Student: A tyrosine stands out beside a phenylalanine on one helix of this site. The target is 50S ribosomal protein L23 from a marine metagenome, and the binder is a nanobody.

Target sequence: MNVNNQYAFKVDVNSTKREIKKAVEEYFSVEVNKVRVLKVKGKSKRSRFRIKKRPNWKKAYVSLAEGQTIDVGME

Starting nanobody: EVQLVESGGGLVQAGGSLRLFCAASGFTDSRYVDAWLRQAPGKRREWVALILPGGMASYADSVKDRFTISRDNAKNTVSLQMNSLKPEDTAIYFCARELSRDNWLWGQGTQVTVSS

Modelled complex:
Amino acid sequence: MNVNNQYAFKVDVNSTKREIKKAVEEYFSVEVNKVRVLKVKGKSKRSRFRIKKRPNWKKAYVSLAEGQTIDVGME
Amino acid sequence: EVQLVESGGGLVQAGGSLRLFCAASGFTDSRYVDAWLRQAPGKRREWVALILPGGMASYADSVKDRFTISRDNAKNTVSLQMNSLKPEDTAIYFCARELSRDNWLWGQGTQVTVSS
């Protein structure tokens, strides 16, 4: 998920934009321009006639400064 | 001496599930970025999933909502739960750990084969 220098992360529902930005900048040594977040509602799942609700989570879209990328051992 | 060893690969029918494990040994610290990558025959190695020390995870579009990366710091293992498997998921799966920027340690890989 690195199209247009934007990366998507699955994060805890209680994570803040500030925390997400700091984590990405710290571990990837990049500059983050913008963080957009979307709360995702956990769905109920039926399996073998059981219903199990998945916990809510948050999707974060992280945009990096021009010329920067997250390189995960590609090549 | 540090190393990563993958396990859990095998043959599974389409629609099935498989769980891969990556055992990290020789490390004195567990604050790493870990990832899974895969390489299918005749294709370039591609990133599949990654996880930060705090538990933030990111996935390639091709596996989103089907695969889940997790880490057990007490056991120093990284897992990849693969659900709704497709023949296109057939590949050698590698775990990797970022030791420093642009410096990744790789495991030897484990074969996953999904039959139709």
């Amino acid at each position: 998920m690195n199209v247009n220098n934007q990366y998507a992360f699955k994060v805890d529902v209680n994570s803040t934009k500030r925390e997400i930005k700091k984590a990405v900048e710290e571990y990837f040594s990049v500059e983050v321009n913008k963080v957009r977040v979307l709360k995702v509602k956990g769905k109920s799942k039926r399996s073998r006639f059981r219903i199990k609700k998945r916990p809510n989570w948050k999707k974060a879209y992280v945009s990096l400064a021009e010329g920067q990328t997250i390189d995960v051992g590609m090549e | 001496e540090v190393q990563l060893v993958e396990s859990g690969g095998g043959l599974v029918q389409a629609g099935g599930s498989l769980r891969l494990f990556c055992a990290a040994s020789g490390f004195t610290d567990s604050r790493y970025v870990d990832a899974w990558l895969r390489q299918a025959p005749g294709k370039r190695r591609e990133w599949v999933a990654l996880i930060l020390p705090g538990g933030m995870a990111s996935y390639a579009d091709s596996v989103k909502d089907r695969f889940t990366i997790s880490r057990d710091n007490a056991k120093n293992t990284v897992s990849l739960q693969m659900n709704s498997l497709k023949p296109e998921d057939t590949a050698i799966y590698f775990c990797a750990r970022e030791l420093s920027r642009d410096n990744w340690l790789w495991g030897q890989g484990t074969q996953v084969t999904v039959s139709s």

Tutor: Those are the target's Y27 and F28, and the site also includes a strand from Y7 to V11 and a loop around V72. All structures and binding changes here come from computation, not measurement. Edits are always in the nanobody, and numbering is sequential along each chain rather than by an antibody scheme.

Student: What comes of L to A at position 50, Y to N at 59, E to Q at 98 and D to V at 102?

Tutor: Predicted affinity holds level, so the starting design remains the current lead. A50 gives up leucine's packing against the target's F28 and V72, while Q98 gains a hydrogen bond to the target's Y27 backbone. Loss and gain may cancel.

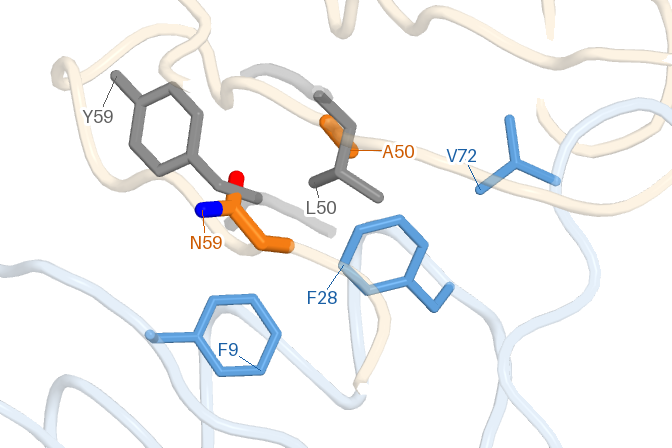
L to A at 50 and Y to N at 59 with target F9, F28 and V72, showing old side chains gray, new ones orange and target residues blue. Only one of the repeated predictions is pictured each time, with dashes for its possible hydrogen bonds; the description keeps to bonds found in a majority of the models.

Student: And P to A at position 53?

Tutor: That is predicted to destabilize the complex. This CDR2 proline rests against the target's Y27, and the alanine candidate cannot be placed reliably. Proline probably supplies both packing and loop rigidity.

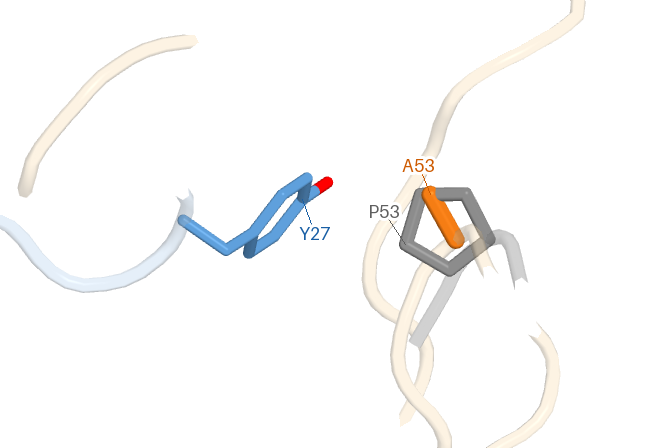
P to A at 53, beside target Y27.

Student: What about Y to H at position 32?

Tutor: Predicted binding is about the same, and the edit is not kept. Neither ring makes a lasting target contact from this CDR1 position.

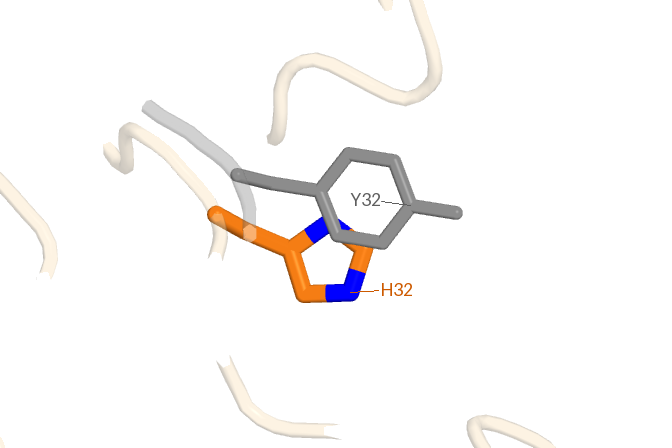
Y to H at 32, with no target residue close enough to draw.

Student: Y to K at position 59?

Tutor: Predicted affinity hardly moves, so tyrosine stays. Neither residue engages the target steadily. Hydrogen bonds appear elsewhere, from binder R31 to target Y27 and from binder R101 to target E26 and S29, without evident benefit.

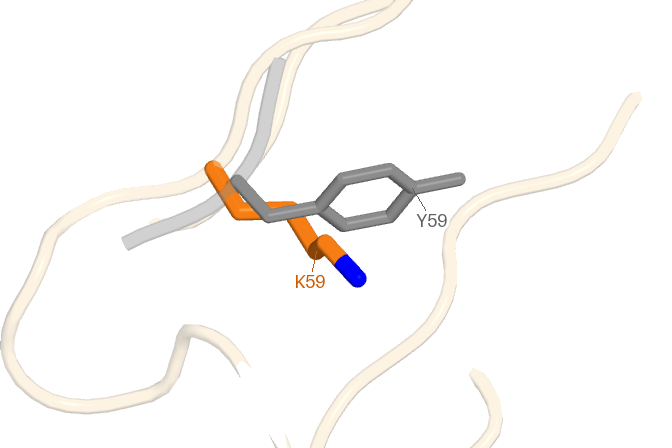
Y to K at 59, with no target residue nearby.

Student: How does V to P at position 33 fare?

Tutor: It is neutral in the predictions and is left behind. In CDR1, valine lies against the target's Y27 and F28. Proline retains only Y27, which apparently suffices here.

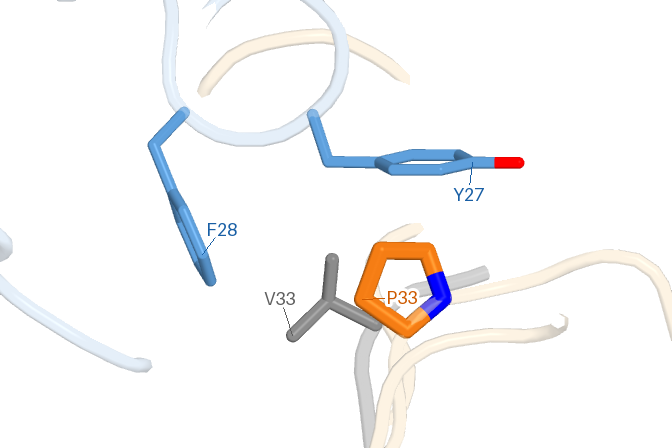
V to P at 33, with target Y27 and F28.

Student: Take L to V at position 52, A to V at 57, S to Y at 58 and Y to R at 59.

Tutor: Predicted affinity falls, and no dependable binding arrangement emerges. In the current lead, L52 nestles against the target's A23, Y27 and F28, while A57 and S58 hydrogen-bond to the target strand's backbone. Valine may be too short at 52, or tyrosine too bulky at 58, but these CDR2 edits cannot be separated.

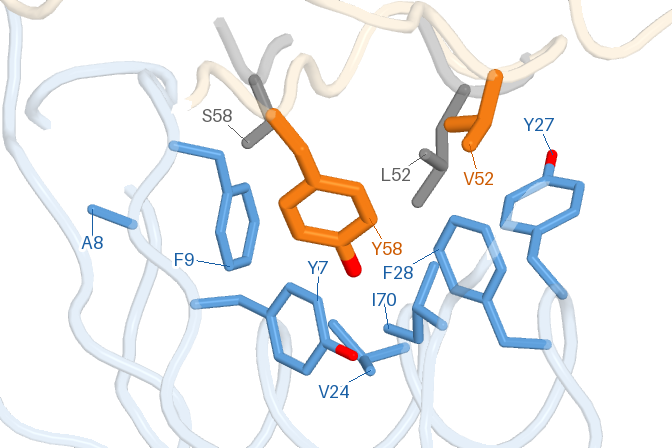
S to Y at 58 and L to V at 52, with target residues including F9, Y27 and F28.

Student: What of V to N at position 33, L to R at 52 and D to K at 102?

Tutor: Together they are predicted to destabilize the complex, leaving its geometry uncertain. Binder V33 and L52 both cover the target's Y27 and F28, and polar replacements plausibly suit those rings poorly.

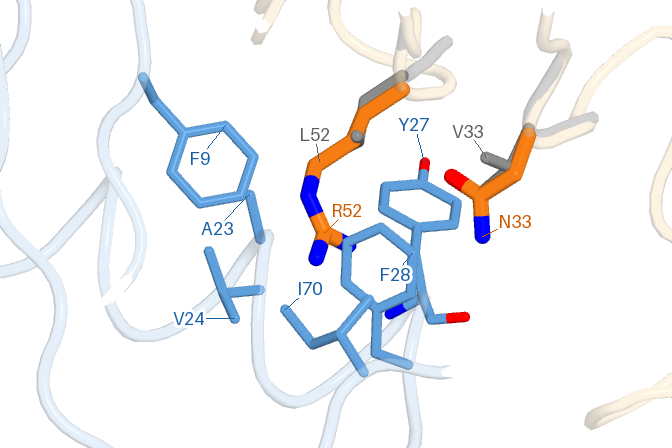
L to R at 52 and V to N at 33, overlaid on the earlier pose near target F9, Y27 and F28.

Student: And S to H at position 58?

Tutor: There is no clear change in predicted affinity, so serine stays. Histidine preserves the bond to the target's A8 backbone and the contact with F9, and adds Y7. The nanobody shifts, gaining a salt bridge from its D65 to target K59 but losing L52's packing on target A23 and F28, perhaps an even trade.

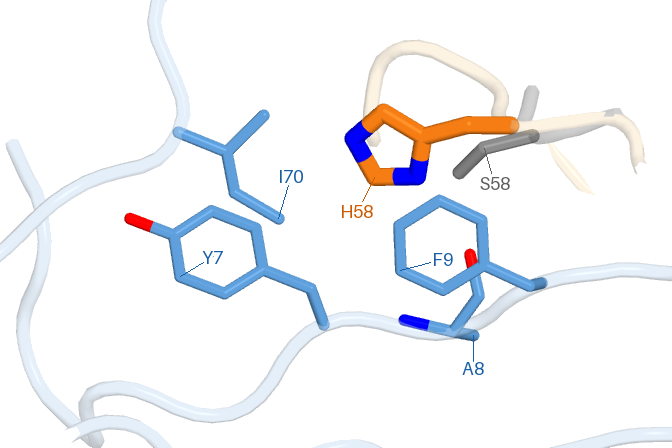
S to H at 58, with target Y7, A8, F9 and I70.

Student: R to G at position 101?

Tutor: Predicted affinity falls. This CDR3 arginine hydrogen-bonds to the backbone of the target's F28 and S29 and leans on S29. Glycine has no side chain and may loosen the loop, though where this candidate sits is unclear.

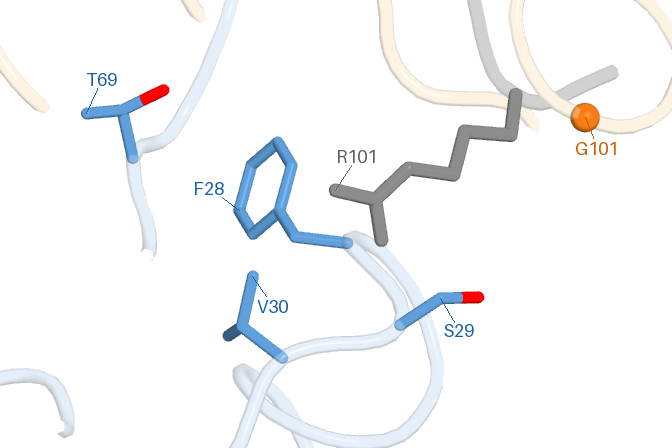
R to G at 101, overlaid on the earlier pose near target F28 and S29.

Student: How about L to M at position 52, P to I at 53, M to F at 56 and D to T at 102?

Tutor: The set is predicted to destabilize the complex, and its new contacts are unresolved. Binder M56 fits against the target's F9, V11 and I20, while L52 and P53 meet the helix. All three replacements are hydrophobic, so shape may matter too.

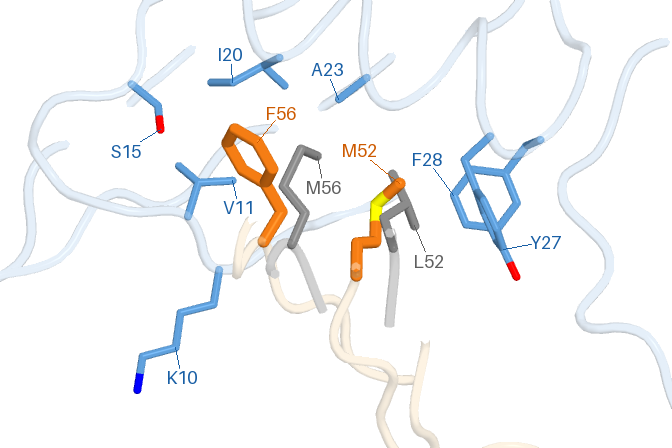
M to F at 56 and L to M at 52, with target residues including V11, I20 and Y27.

Student: P to Y at position 53, A to K at 57 and W to K at 104?

Tutor: Predicted affinity drops, with no trustworthy placement. The candidate replaces the proline touching target Y27 and the tryptophan covering target V72. A charged lysine seems a poor partner for valine, but no edit is isolated.

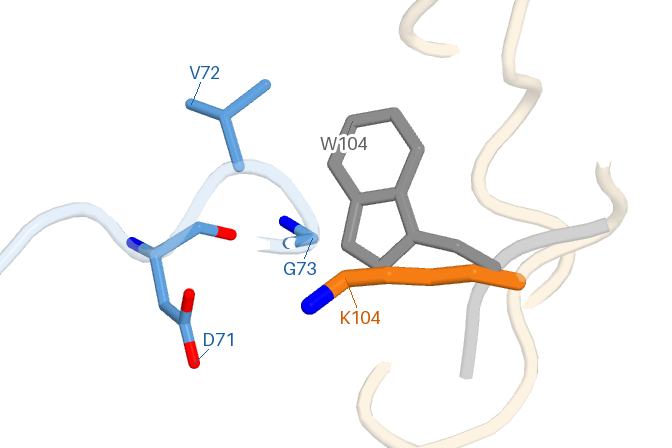
W to K at 104, overlaid on the earlier pose beside target D71, V72 and G73.

Student: What follows from D to T at position 34, S to T at 58 and D to N at 102?

Tutor: The complex is predicted to be about as stable, and the current lead stands. T58 keeps serine's contacts with the target's A8 and F9, and position 34 stays out of contact. N102 removes a negative charge near target D71, without a net gain for this combination.

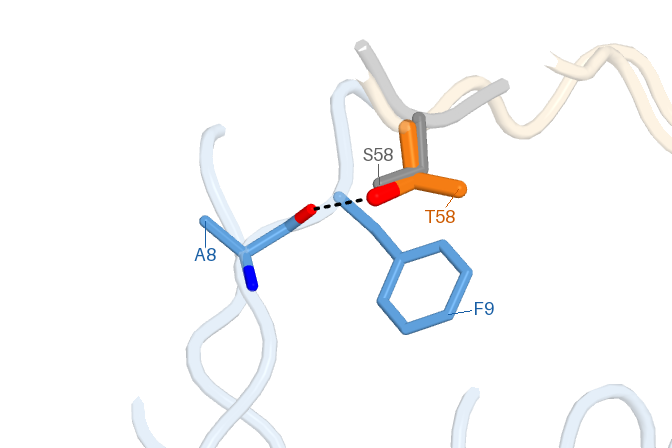
S to T at 58, with target A8 and F9.

Student: And L to F at position 50, L to N at 52 and A to V at 57?

Tutor: These are predicted to destabilize the complex. Both leucines touch the target's F28. Polar asparagine may suit that patch badly, or phenylalanine may crowd it, but the modelled structure is too uncertain to say.

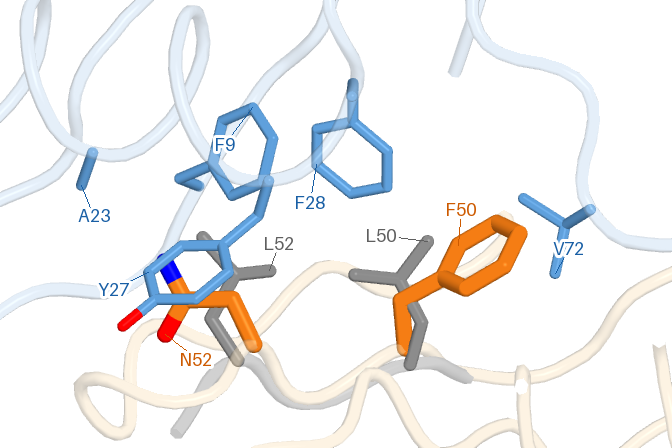
L to N at 52 and L to F at 50, overlaid on the earlier pose near target Y27, F28 and V72.

Student: What about E to Q at position 98 alone?

Tutor: Predicted affinity rises, and this candidate becomes the current lead. The CDR3 glutamate only grazes the target's Y27 and F28, whereas glutamine hydrogen-bonds to the Y27 backbone. An amide can donate to a backbone carbonyl and a carboxylate cannot, which likely explains the gain. The first candidate's other edits probably masked it.

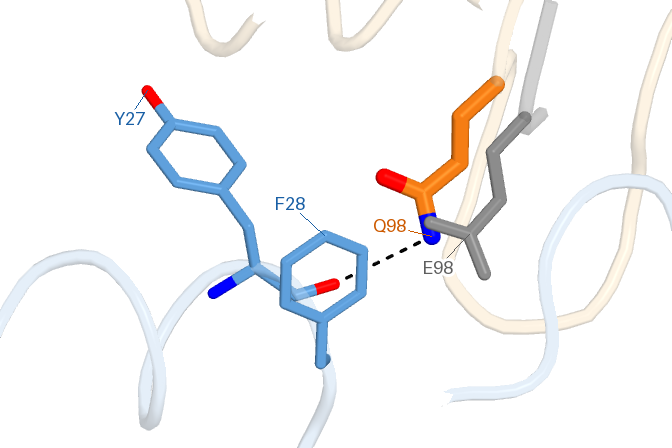
E to Q at 98, with target Y27 and F28.

Student: M to Y at position 56, S to Q at 58 and D to I at 102?

Tutor: Predicted affinity falls sharply, and the nanobody has no well-defined seat. Its M56 and S58 both pack against the target's F9, so bulkier replacements may disturb the fit along that strand.

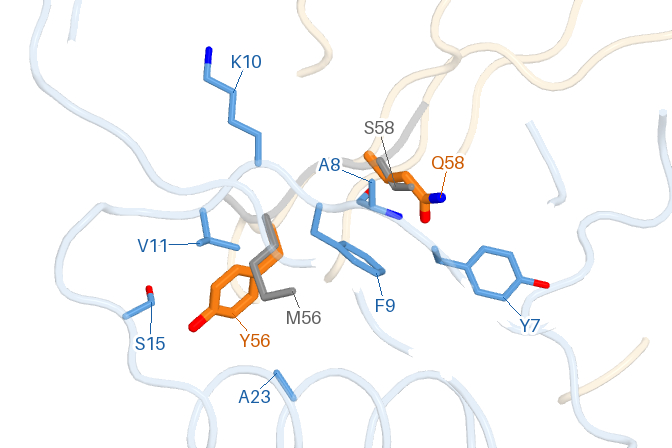
M to Y at 56 and S to Q at 58, with target residues including A8, F9 and V11.

Student: L to F at position 52, A to T at 57 and S to T at 58?

Tutor: They are predicted to stabilize the complex, and all join Q98 in the current lead. F52 keeps leucine's helix contacts and also reaches the target's F9, while the threonines preserve the bonds to the target's K10 and A8 backbone. Binder W47 gains contacts with target Y7 and I70. Filling the aromatic cluster is an attractive explanation, although F52 does not arrive alone.

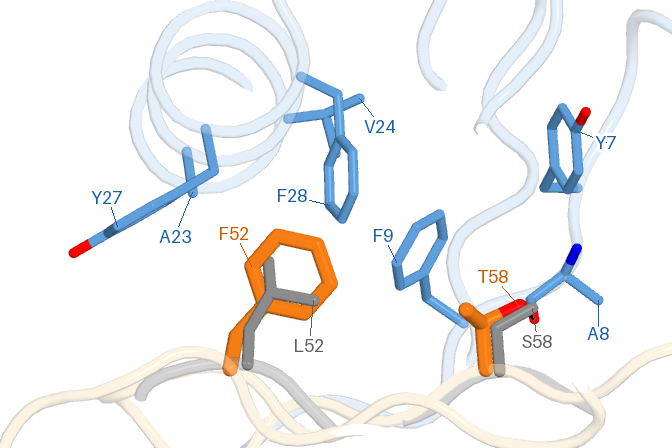
L to F at 52 and S to T at 58, with target residues including F9, Y27 and F28.

Student: Consider R to N at position 31, Y to R at 32, F to L at 52 and G to N at 54.

Tutor: Here predicted affinity falls. Leucine holds only the target's F28, losing F9, A23 and Y27, and the other new residues at most brush the target. That supports a role for the ring at 52, without proving it.

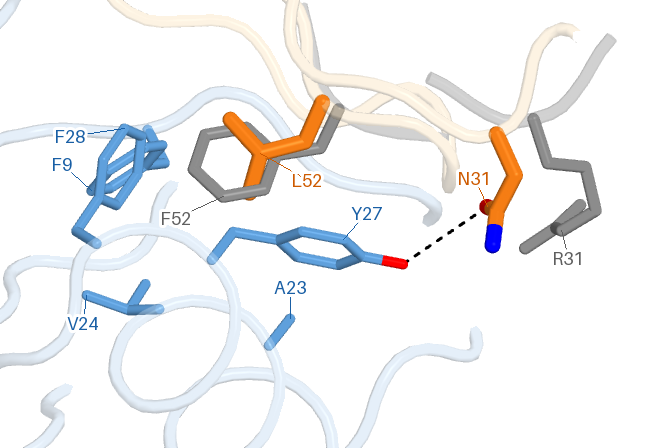
F to L at 52 and R to N at 31, with target F9, A23, V24, Y27 and F28.

Student: And R to N at position 31, G to N at 54, Y to M at 59 and D to R at 102?

Tutor: Predicted affinity rises, so all four are carried forward. N31 has no steady contact, and N54, M59 and R102 merely skim the target's A23, A8 and E75, respectively. Arginine may suit the acidic target tail, but the contacts do not really explain the gain.

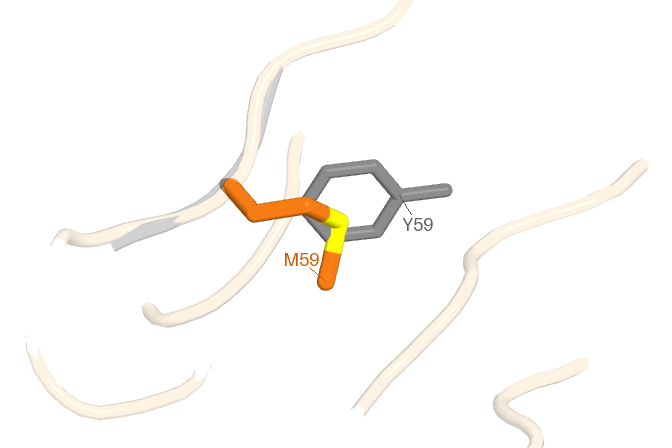
Y to M at 59, with no target residue close enough to draw.

Student: P to I at position 53, G to Q at 55 and T to M at 58?

Tutor: That candidate is predicted to destabilize the complex greatly. I53 loses proline's contact with the target's Y27, and position 55 stays peripheral. M58 packs against target Y7, F9 and I70 but forfeits the A8 hydrogen bond, while binder W47 loses its hold on I70. The added packing apparently cannot repay those losses.

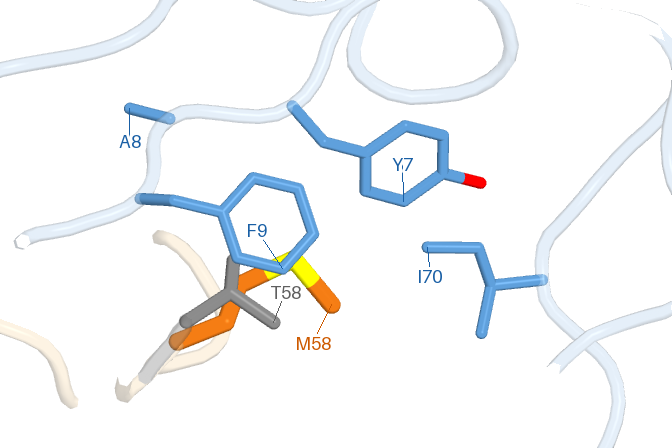
T to M at 58, with target Y7, A8, F9 and I70.

Student: Which design comes out best overall?

Tutor: The one carrying N31, F52, N54, T57, T58, M59, Q98 and R102. Its predicted binding is far better than the starting design's, with moderate confidence in the modelled interface.

Final sequence: EVQLVESGGGLVQAGGSLRLFCAASGFTDSNYVDAWLRQAPGKRREWVALIFPNGMTTMADSVKDRFTISRDNAKNTVSLQMNSLKPEDTAIYFCARQLSRRNWLWGQGTQVTVSS

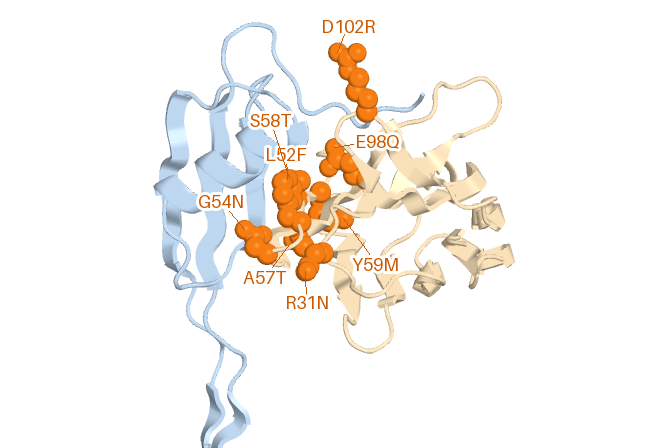
The final complex, with the target pale blue, the binder pale orange and side chains that differ from the start as orange spheres.

Student: So what does this target want from a binder?

Tutor: The predictions favor hydrophobic cover for the target's F9, Y27 and F28, with an aromatic ring at binder position 52 supported by V33, L50, a rigid P53 and a flexible M56. Binder tryptophans 47 and 104 cover target V72.

They also favor hydrogen bonds around that patch: from the backbone at binder position 57 to target K10, from a compact polar residue at 58 to target A8, from a neutral amide at 98 to target Y27, and from arginine at 101 to target S29.

Binder positions 32 and 59 tolerate some change. The predictions argue against replacing P53 or stripping away R101's side chain and, less directly because those edits come in groups, against polar or smaller residues at 52, aromatic rings at 56, a charge at 104, or anything at 58 that sacrifices its hydrogen bond.